User: The target is a SnoaL-like domain-containing protein from Gammaproteobacteria. Its site is a largely hydrophobic surface of strands, bordered by a helix and loops.

Target: MDDLPTLIRRLTDLEAIRDLVRRYAHYVWQGQALNAVDLFAVDGLMDMGPDGVIKGRQNLRAIYAEKVGGDLLLHPFVHNHVIDYGPDDCGDVVEAAGTCYLDLRCVRDGQSLMGSGYYQDVYVREQGVWKFRSRKLNMCYLAKPVDGWL

Starting minibinder: SDAEAVARNSAKLQRAKRAGASLFDYLDLLFDFLKENPSDESYVIVFKPDEITLLNSEQIAEAAEAARQ

Predicted structure:
Amino acid sequence: MDDLPTLIRRLTDLEAIRDLVRRYAHYVWQGQALNAVDLFAVDGLMDMGPDGVIKGRQNLRAIYAEKVGGDLLLHPFVHNHVIDYGPDDCGDVVEAAGTCYLDLRCVRDGQSLMGSGYYQDVYVREQGVWKFRSRKLNMCYLAKPVDGWL
Amino acid sequence: SDAEAVARNSAKLQRAKRAGASLFDYLDLLFDFLKENPSDESYVIVFKPDEITLLNSEQIAEAAEAARQ
């Protein structure tokens, strides 16, 4: 049950999944939209609200290339990442779930918005690499500060 | 007026929600609103399952008071 190879696999998988959400935030911050999309499985999806689902890496590339990296700056901070890895008695885990909390800062034309939300994620091991099977963004609010941070 | 601008833009946000808008679409509308309505006013946009609303400071205070009851 807790043999050393299984424990090492669990620890490396958890770290890879933690790194996945960090890299997504990093690429979005840098305006590297296509690198962020490459973190999705080929048939992965992004759900940005009750009516906005983007299915498949190719569709994600098209939308992200248009929307990320132009005159809109997106500065996500990710926190409080809870990972549900398992089942605990399985030595070959290929799917996991998690909740990843988000603070988002946005800037365009000298105007600033900030807000909070969280992702409900499913992760999958695709050809030995952990990828997003799905992300569902639950944005709770956005606010315009009086002075902004620009 | 600020109240009229807020009401018009809340309606735009609600129409976008019904049309299947993504976060990117909401950000476009919100930044356009801020550009067209420069002010020192604070705003909050609240996302609920069945509605999206844009509130100014007075409306935020009213909503907070109602929630305490």

Model: All structures here are computed, and each replacement's effect is inferred from a predicted interface rather than measured. The binder lays its second helix across the site and pairs its first strand with target Cys140, Leu142 and Lys144. Each step starts from the best design so far, the incumbent, and is compared with it.

User: Binder Leu27, in the second helix, rests on target Cys106. What would you expect L27I to do to binding?

Model: Probably strengthen it, and this becomes the incumbent. Ile27 keeps that contact and adds target Leu72 and Leu142, suggesting that its branching fits this hydrophobic patch better.

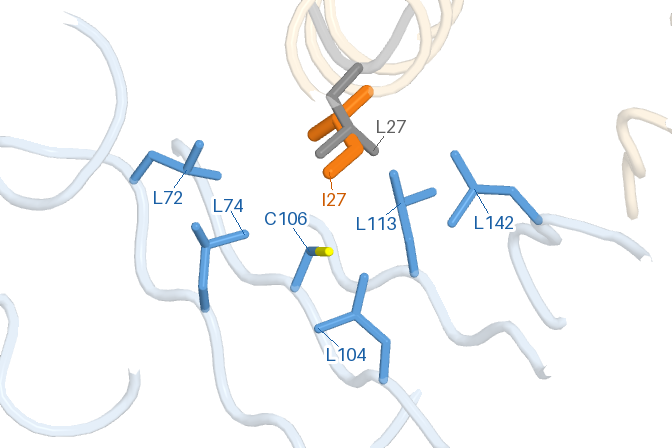
L27I, with the old side chain gray, the new one orange, and target residues including Leu72, Cys106 and Leu142 blue. Throughout, dashed lines are the polar contacts of just the one model drawn; the text goes by what most predictions agree on, which may be fewer bonds.

User: Nearby, binder Leu23 meets target Leu137 and Met139, while binder Tyr26 grazes target Leu142. Does L23A with Y26F weaken or strengthen the grip?

Model: The predicted grip weakens, so the incumbent stays. Binder Ala23 only brushes its partners and Phe26 adds nothing, making lost hydrophobic bulk the likely cause, though neither replacement is isolated.

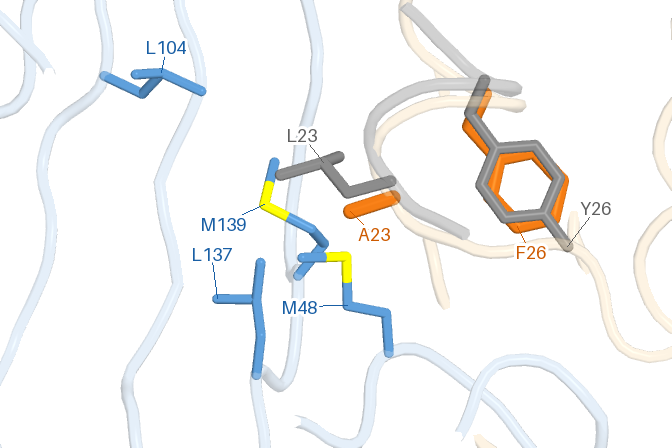
L23A and Y26F with target Met48, Leu137 and Met139.

User: Binder Lys17, in the first helix, skims target Pro50 and Asp51. Would dropping K17L mean missing a better binder?

Model: No, predicted binding is about the same, so it is not kept. The leucine finds no steady partner.

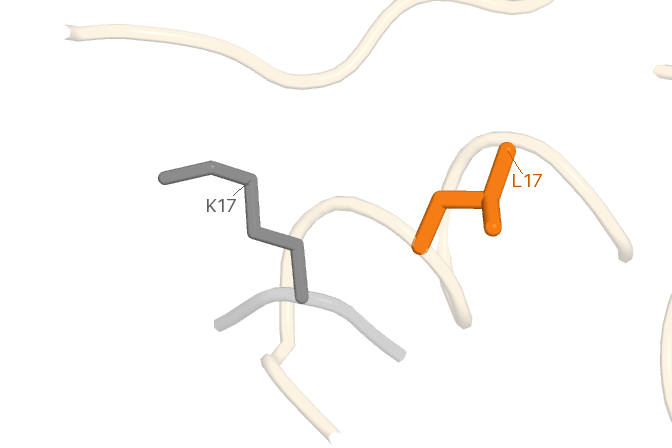
K17L, with the old binder laid onto the new pose.

User: Back at binder Leu23, against target Leu137 and Met139, what should L23I do to binding?

Model: Probably nothing, and the incumbent stands. Isoleucine adds target Met48, but presumably offers much the same hydrophobic bulk.

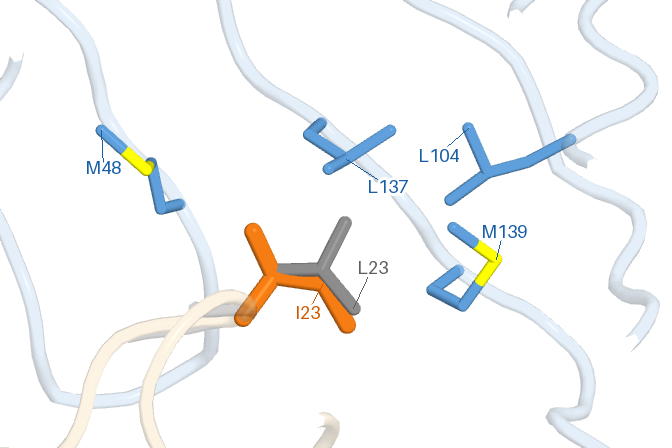
L23I with target Met48, Leu137 and Met139.

User: Besides Leu23, that binder helix has Phe24 against target Met48 and the target helix, Leu30 on target Leu113 and Leu142, and Phe31 around target Cys106 to Leu113. Do L23F, F24W, L30F and F31Y together weaken or strengthen the grip?

Model: They are predicted to strengthen it, and all carry forward. Binder Phe23 adds target Met48, Leu104 and Leu142; binder Phe30 adds target Ala143; and binder Tyr31 hydrogen-bonds to the backbone of target Arg108 and Gln111. Binder Trp24 stays against the target helix but loses target Val68 and Leu74. Fuller packing and the new hydroxyl plausibly help, though this step cannot apportion credit.

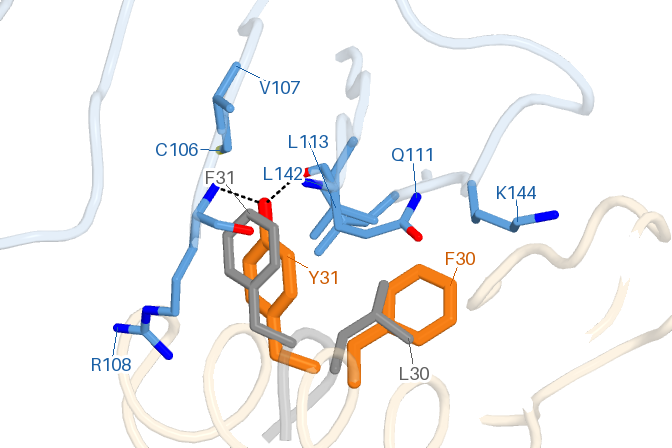
F31Y and L30F with target Arg108, Gln111, Leu113 and Leu142.

User: Binder Asp40, in a loop, brushes target Lys144 and Val146. Would skipping D40K cost me a better binder?

Model: No, expected binding is similar, so aspartate stays. Lysine makes the same faint contacts, suggesting that charge matters little here.

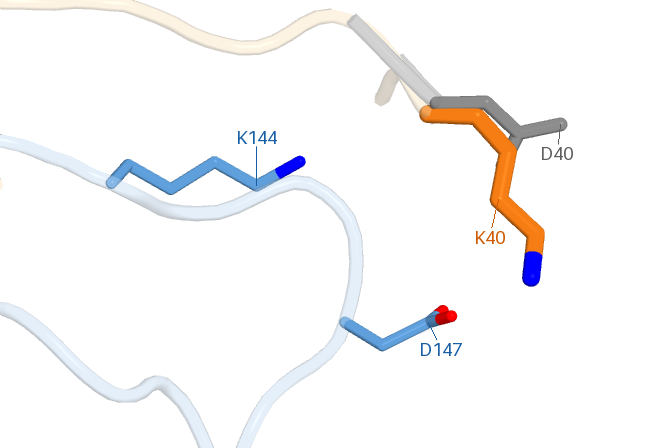
D40K with target Lys144 and Asp147.

User: Binder Ser42, in that loop, also skims target Lys144 and Val146, and Val46 in the binder's strand grazes target Cys140. What do you expect from S42P with V46L?

Model: Probably stronger binding, and both join the incumbent. Proline settles against target Val146, while leucine lightly touches target Cys140 and Tyr141. Proline may also stiffen the approach to the strand, but either replacement could be responsible.

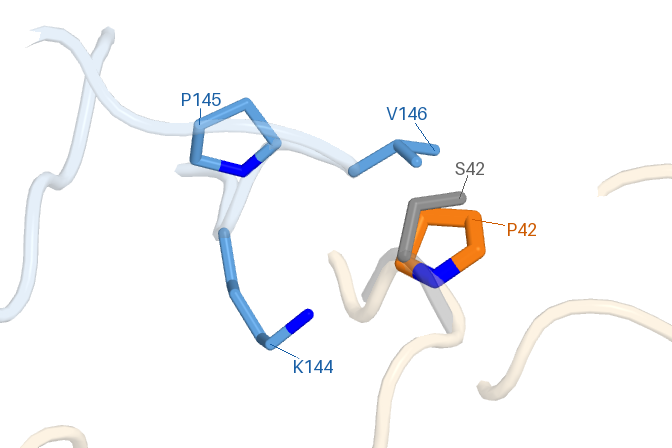
S42P with target Lys144, Pro145 and Val146.

User: Binder Lys17 still skims target Pro50 and Asp51. Does K17I loosen or tighten the hold?

Model: It loosens the predicted hold and is discarded. Isoleucine brushes only target Pro50. The contacts do not explain this, since leucine loses both partners without penalty.

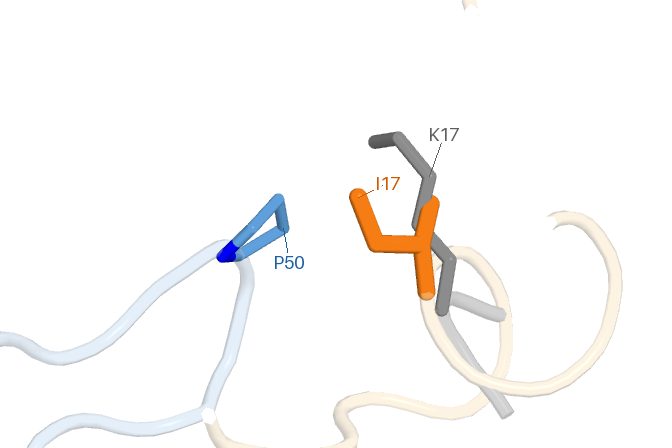
K17I with target Pro50.

User: Binder Ala11, in the first helix, has no steady target contact. If I drop A11E, am I missing a better binder?

Model: No, modelled binding hardly changes, so alanine stays. Glutamate also finds no partner, which probably explains it.

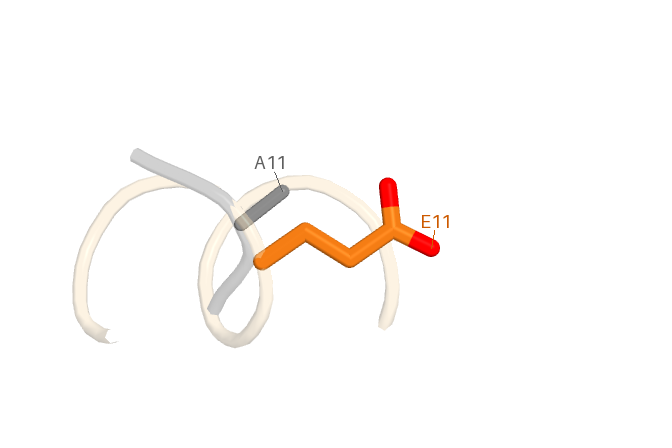
A11E, with no target residue close enough to draw.

User: Phe47, in the binder's strand, lies along target Met139 through Leu142. What should F47A do to binding?

Model: Probably weaken it, so phenylalanine remains. Alanine preserves the backbone bond to target Cys140 but loses target Tyr141 and Leu142, implying that the ring supplies packing that strand pairing cannot replace.

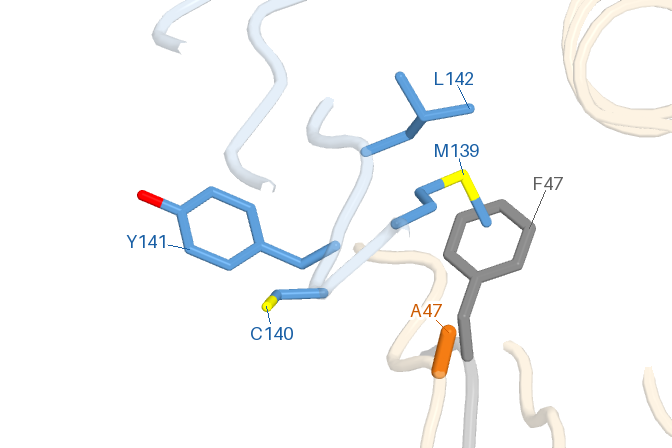
F47A with target Met139, Cys140, Tyr141 and Leu142.

User: Binder Tyr31 bonds to the backbone of target Arg108 and Gln111, while Asn56, in a binder loop, has no steady partner. Does Y31F with N56D weaken or strengthen the grip?

Model: It weakens the computed grip, and neither is kept. Phenylalanine still packs there but cannot make those hydrogen bonds. With binder Asp56 also off the interface, the missing hydroxyl is the likelier cause.

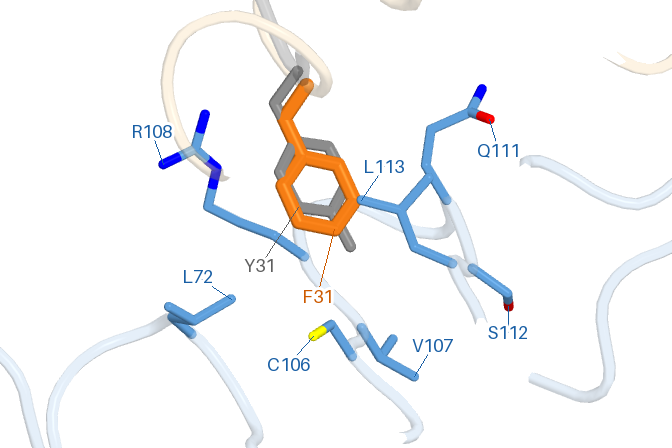
Y31F with target Leu72, Arg108, Gln111 and Leu113.

User: Alongside Tyr31 and its bonds, the binder has Phe30 on target Leu113, Leu142 and Ala143, Leu34 on target Gln111 and Lys144, and Leu46 grazing the target strand. Would omitting the combination F30Y, Y31D, L34F and L46F forfeit a better binder?

Model: No, drop it; predicted binding falls sharply. Binder Asp31 trades its packing and backbone bonds for a salt bridge to target Arg108. Binder Tyr30 bonds to target Ser112's backbone but leaves target Leu142 and Ala143. Binder Phe34 loses target Gln111, while binder Phe46 meets target Tyr141. The new polar contacts apparently cannot repay the lost packing.

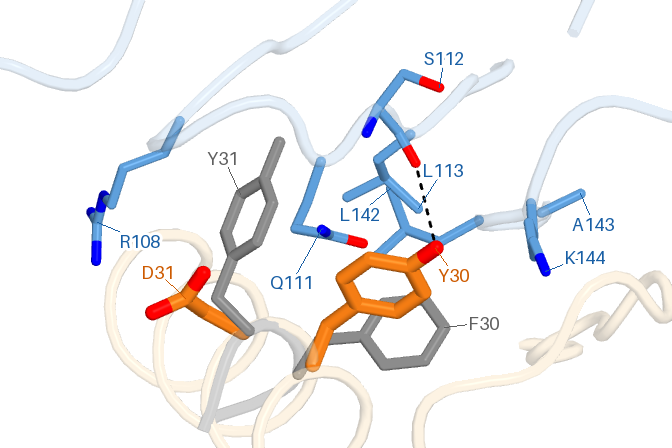
Y31D and F30Y with target Arg108, Ser112, Leu113 and Leu142.

User: Binder Arg18, in the first helix, lacks a steady target partner. What would R18D do to binding, if anything?

Model: Probably nothing, and the incumbent holds. Aspartate likewise seems too remote to matter.

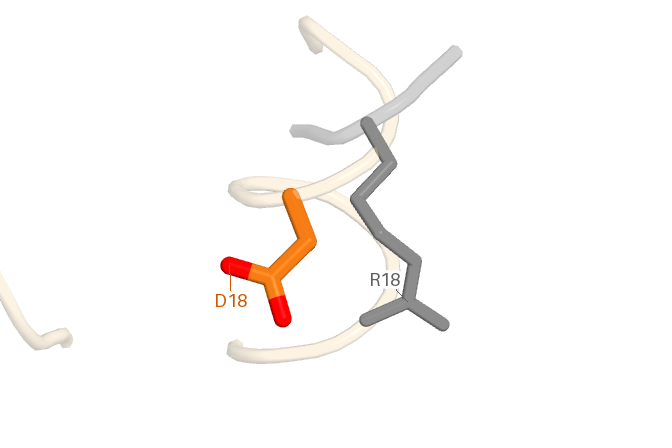
R18D, with no target residue within drawing range.

User: Binder Lys17 and Leu46 touch the target lightly, Phe30 covers target Leu113, Leu142 and Ala143, and binder Val44 also meets that alanine. Do K17F, F30Y, V44A and L46V weaken or strengthen the grip?

Model: They greatly weaken the predicted grip and are discarded. Binder Tyr30 bonds to the backbone of target Leu142 and Lys144 but loses target Ala143, and binder Trp24 slips off target Ile63 and Tyr64. Binder Phe17 has no steady contact, while Ala44 and Val46 keep their partners. Both designs with F30Y fare badly, so its hydroxyl may disturb the helix's seating, but it is never tested alone.

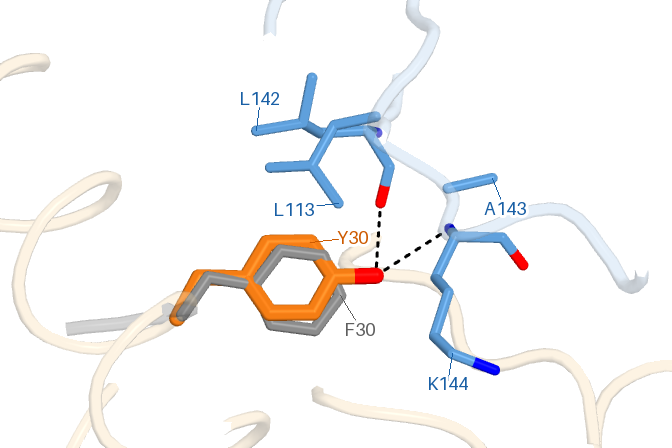
F30Y with target Leu113, Leu142, Ala143 and Lys144.

User: Ile52, in the binder's second strand, makes no lasting target contact. Would passing over I52V mean missing a better binder?

Model: No, it is expected to bind about equally, so isoleucine stays. Valine is a similar side chain and also sits off the interface.

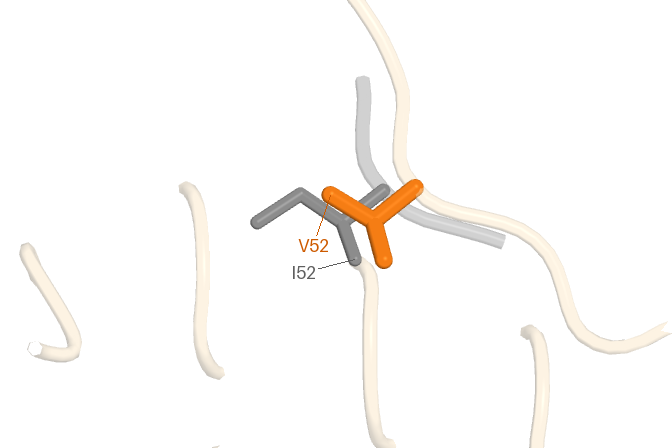
I52V, with no target residue near enough to show.

User: Binder Ile45 pairs its backbone with target Leu142. What do you expect I45G to do to binding?

Model: Probably weaken it greatly, so it is rejected. The backbone bond survives, so the contacts do not explain the drop. Branched residues like isoleucine favor strands, and flexible glycine may destabilize this one.

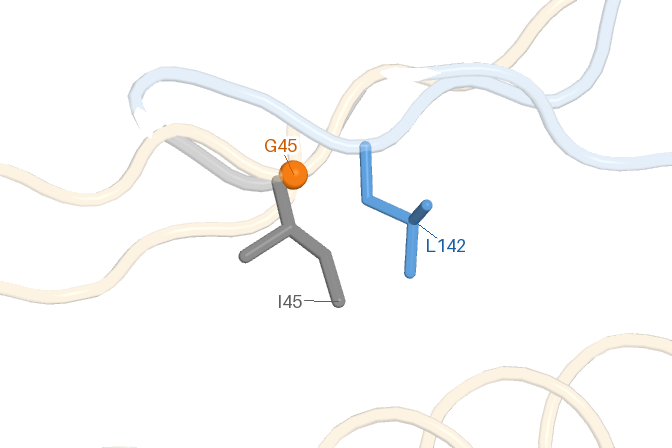
I45G with target Leu142.

User: Binder Lys17 skims a target loop, binder Phe30 and Leu34 cover the patch around target Leu113 and Lys144, and binder Glu41 has a backbone hydrogen bond with target Lys144. Do K17H, F30S, L34K and E41Y weaken or strengthen the grip?

Model: The modelled grip is far weaker, so none is kept. The pose shifts, and binder Ser30 retains only target Leu113. The binder's Lys34 and Tyr41 make only glancing contacts, and His17 no steady one. Losing hydrophobic cover and the loop's bond probably both contribute.

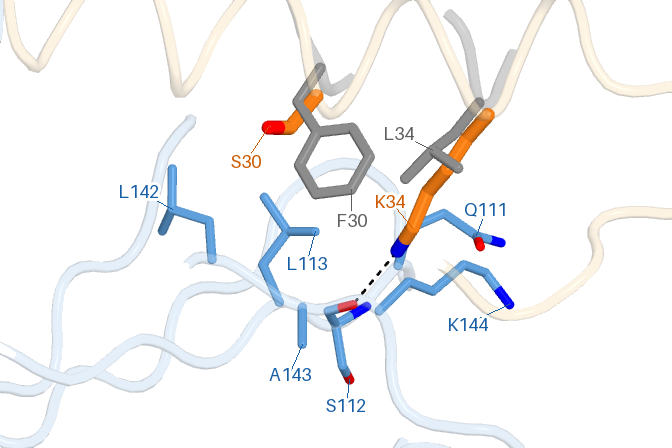
F30S and L34K with target Gln111, Leu113, Leu142 and Lys144.

User: Which design comes out best?

Model: The incumbent carrying L23F, F24W, L27I, L30F, F31Y, S42P and V46L. It is predicted to bind far better than the start, with a confidently modelled interface.

Final sequence: SDAEAVARNSAKLQRAKRAGASFWDYIDLFYDFLKENPSDEPYVILFKPDEITLLNSEQIAEAAEAARQ

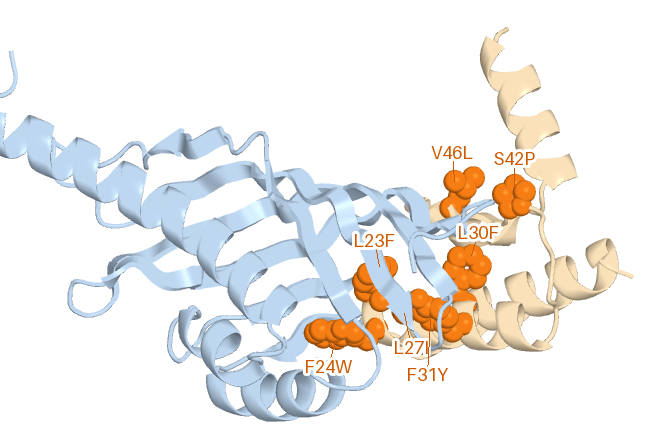
The final complex, with the target pale blue, the binder pale orange and the changed side chains as orange spheres.

User: What does this target want from a binder?

Model: The predictions favor a helix rich in large hydrophobic side chains. On the binder, that means aromatics at 23, 24 and 30, supported as a group, isoleucine at 27, leucine at 34, and tyrosine at 31 to combine packing with bonds to the target backbone. Binder Asp28 adds salt bridges to target Lys67 and Arg108.

They also favor a firm binder strand paired with target Cys140 to Lys144, with Pro42 leading in, a strand-forming isoleucine at 45 and a ring at 47. They disfavor glycine at 45, alanine at 47, isoleucine at 17, and combinations that shrink 23, make 30 more polar or remove Tyr31. Charge changes at binder positions 11, 18 and 40 bring no predicted gain.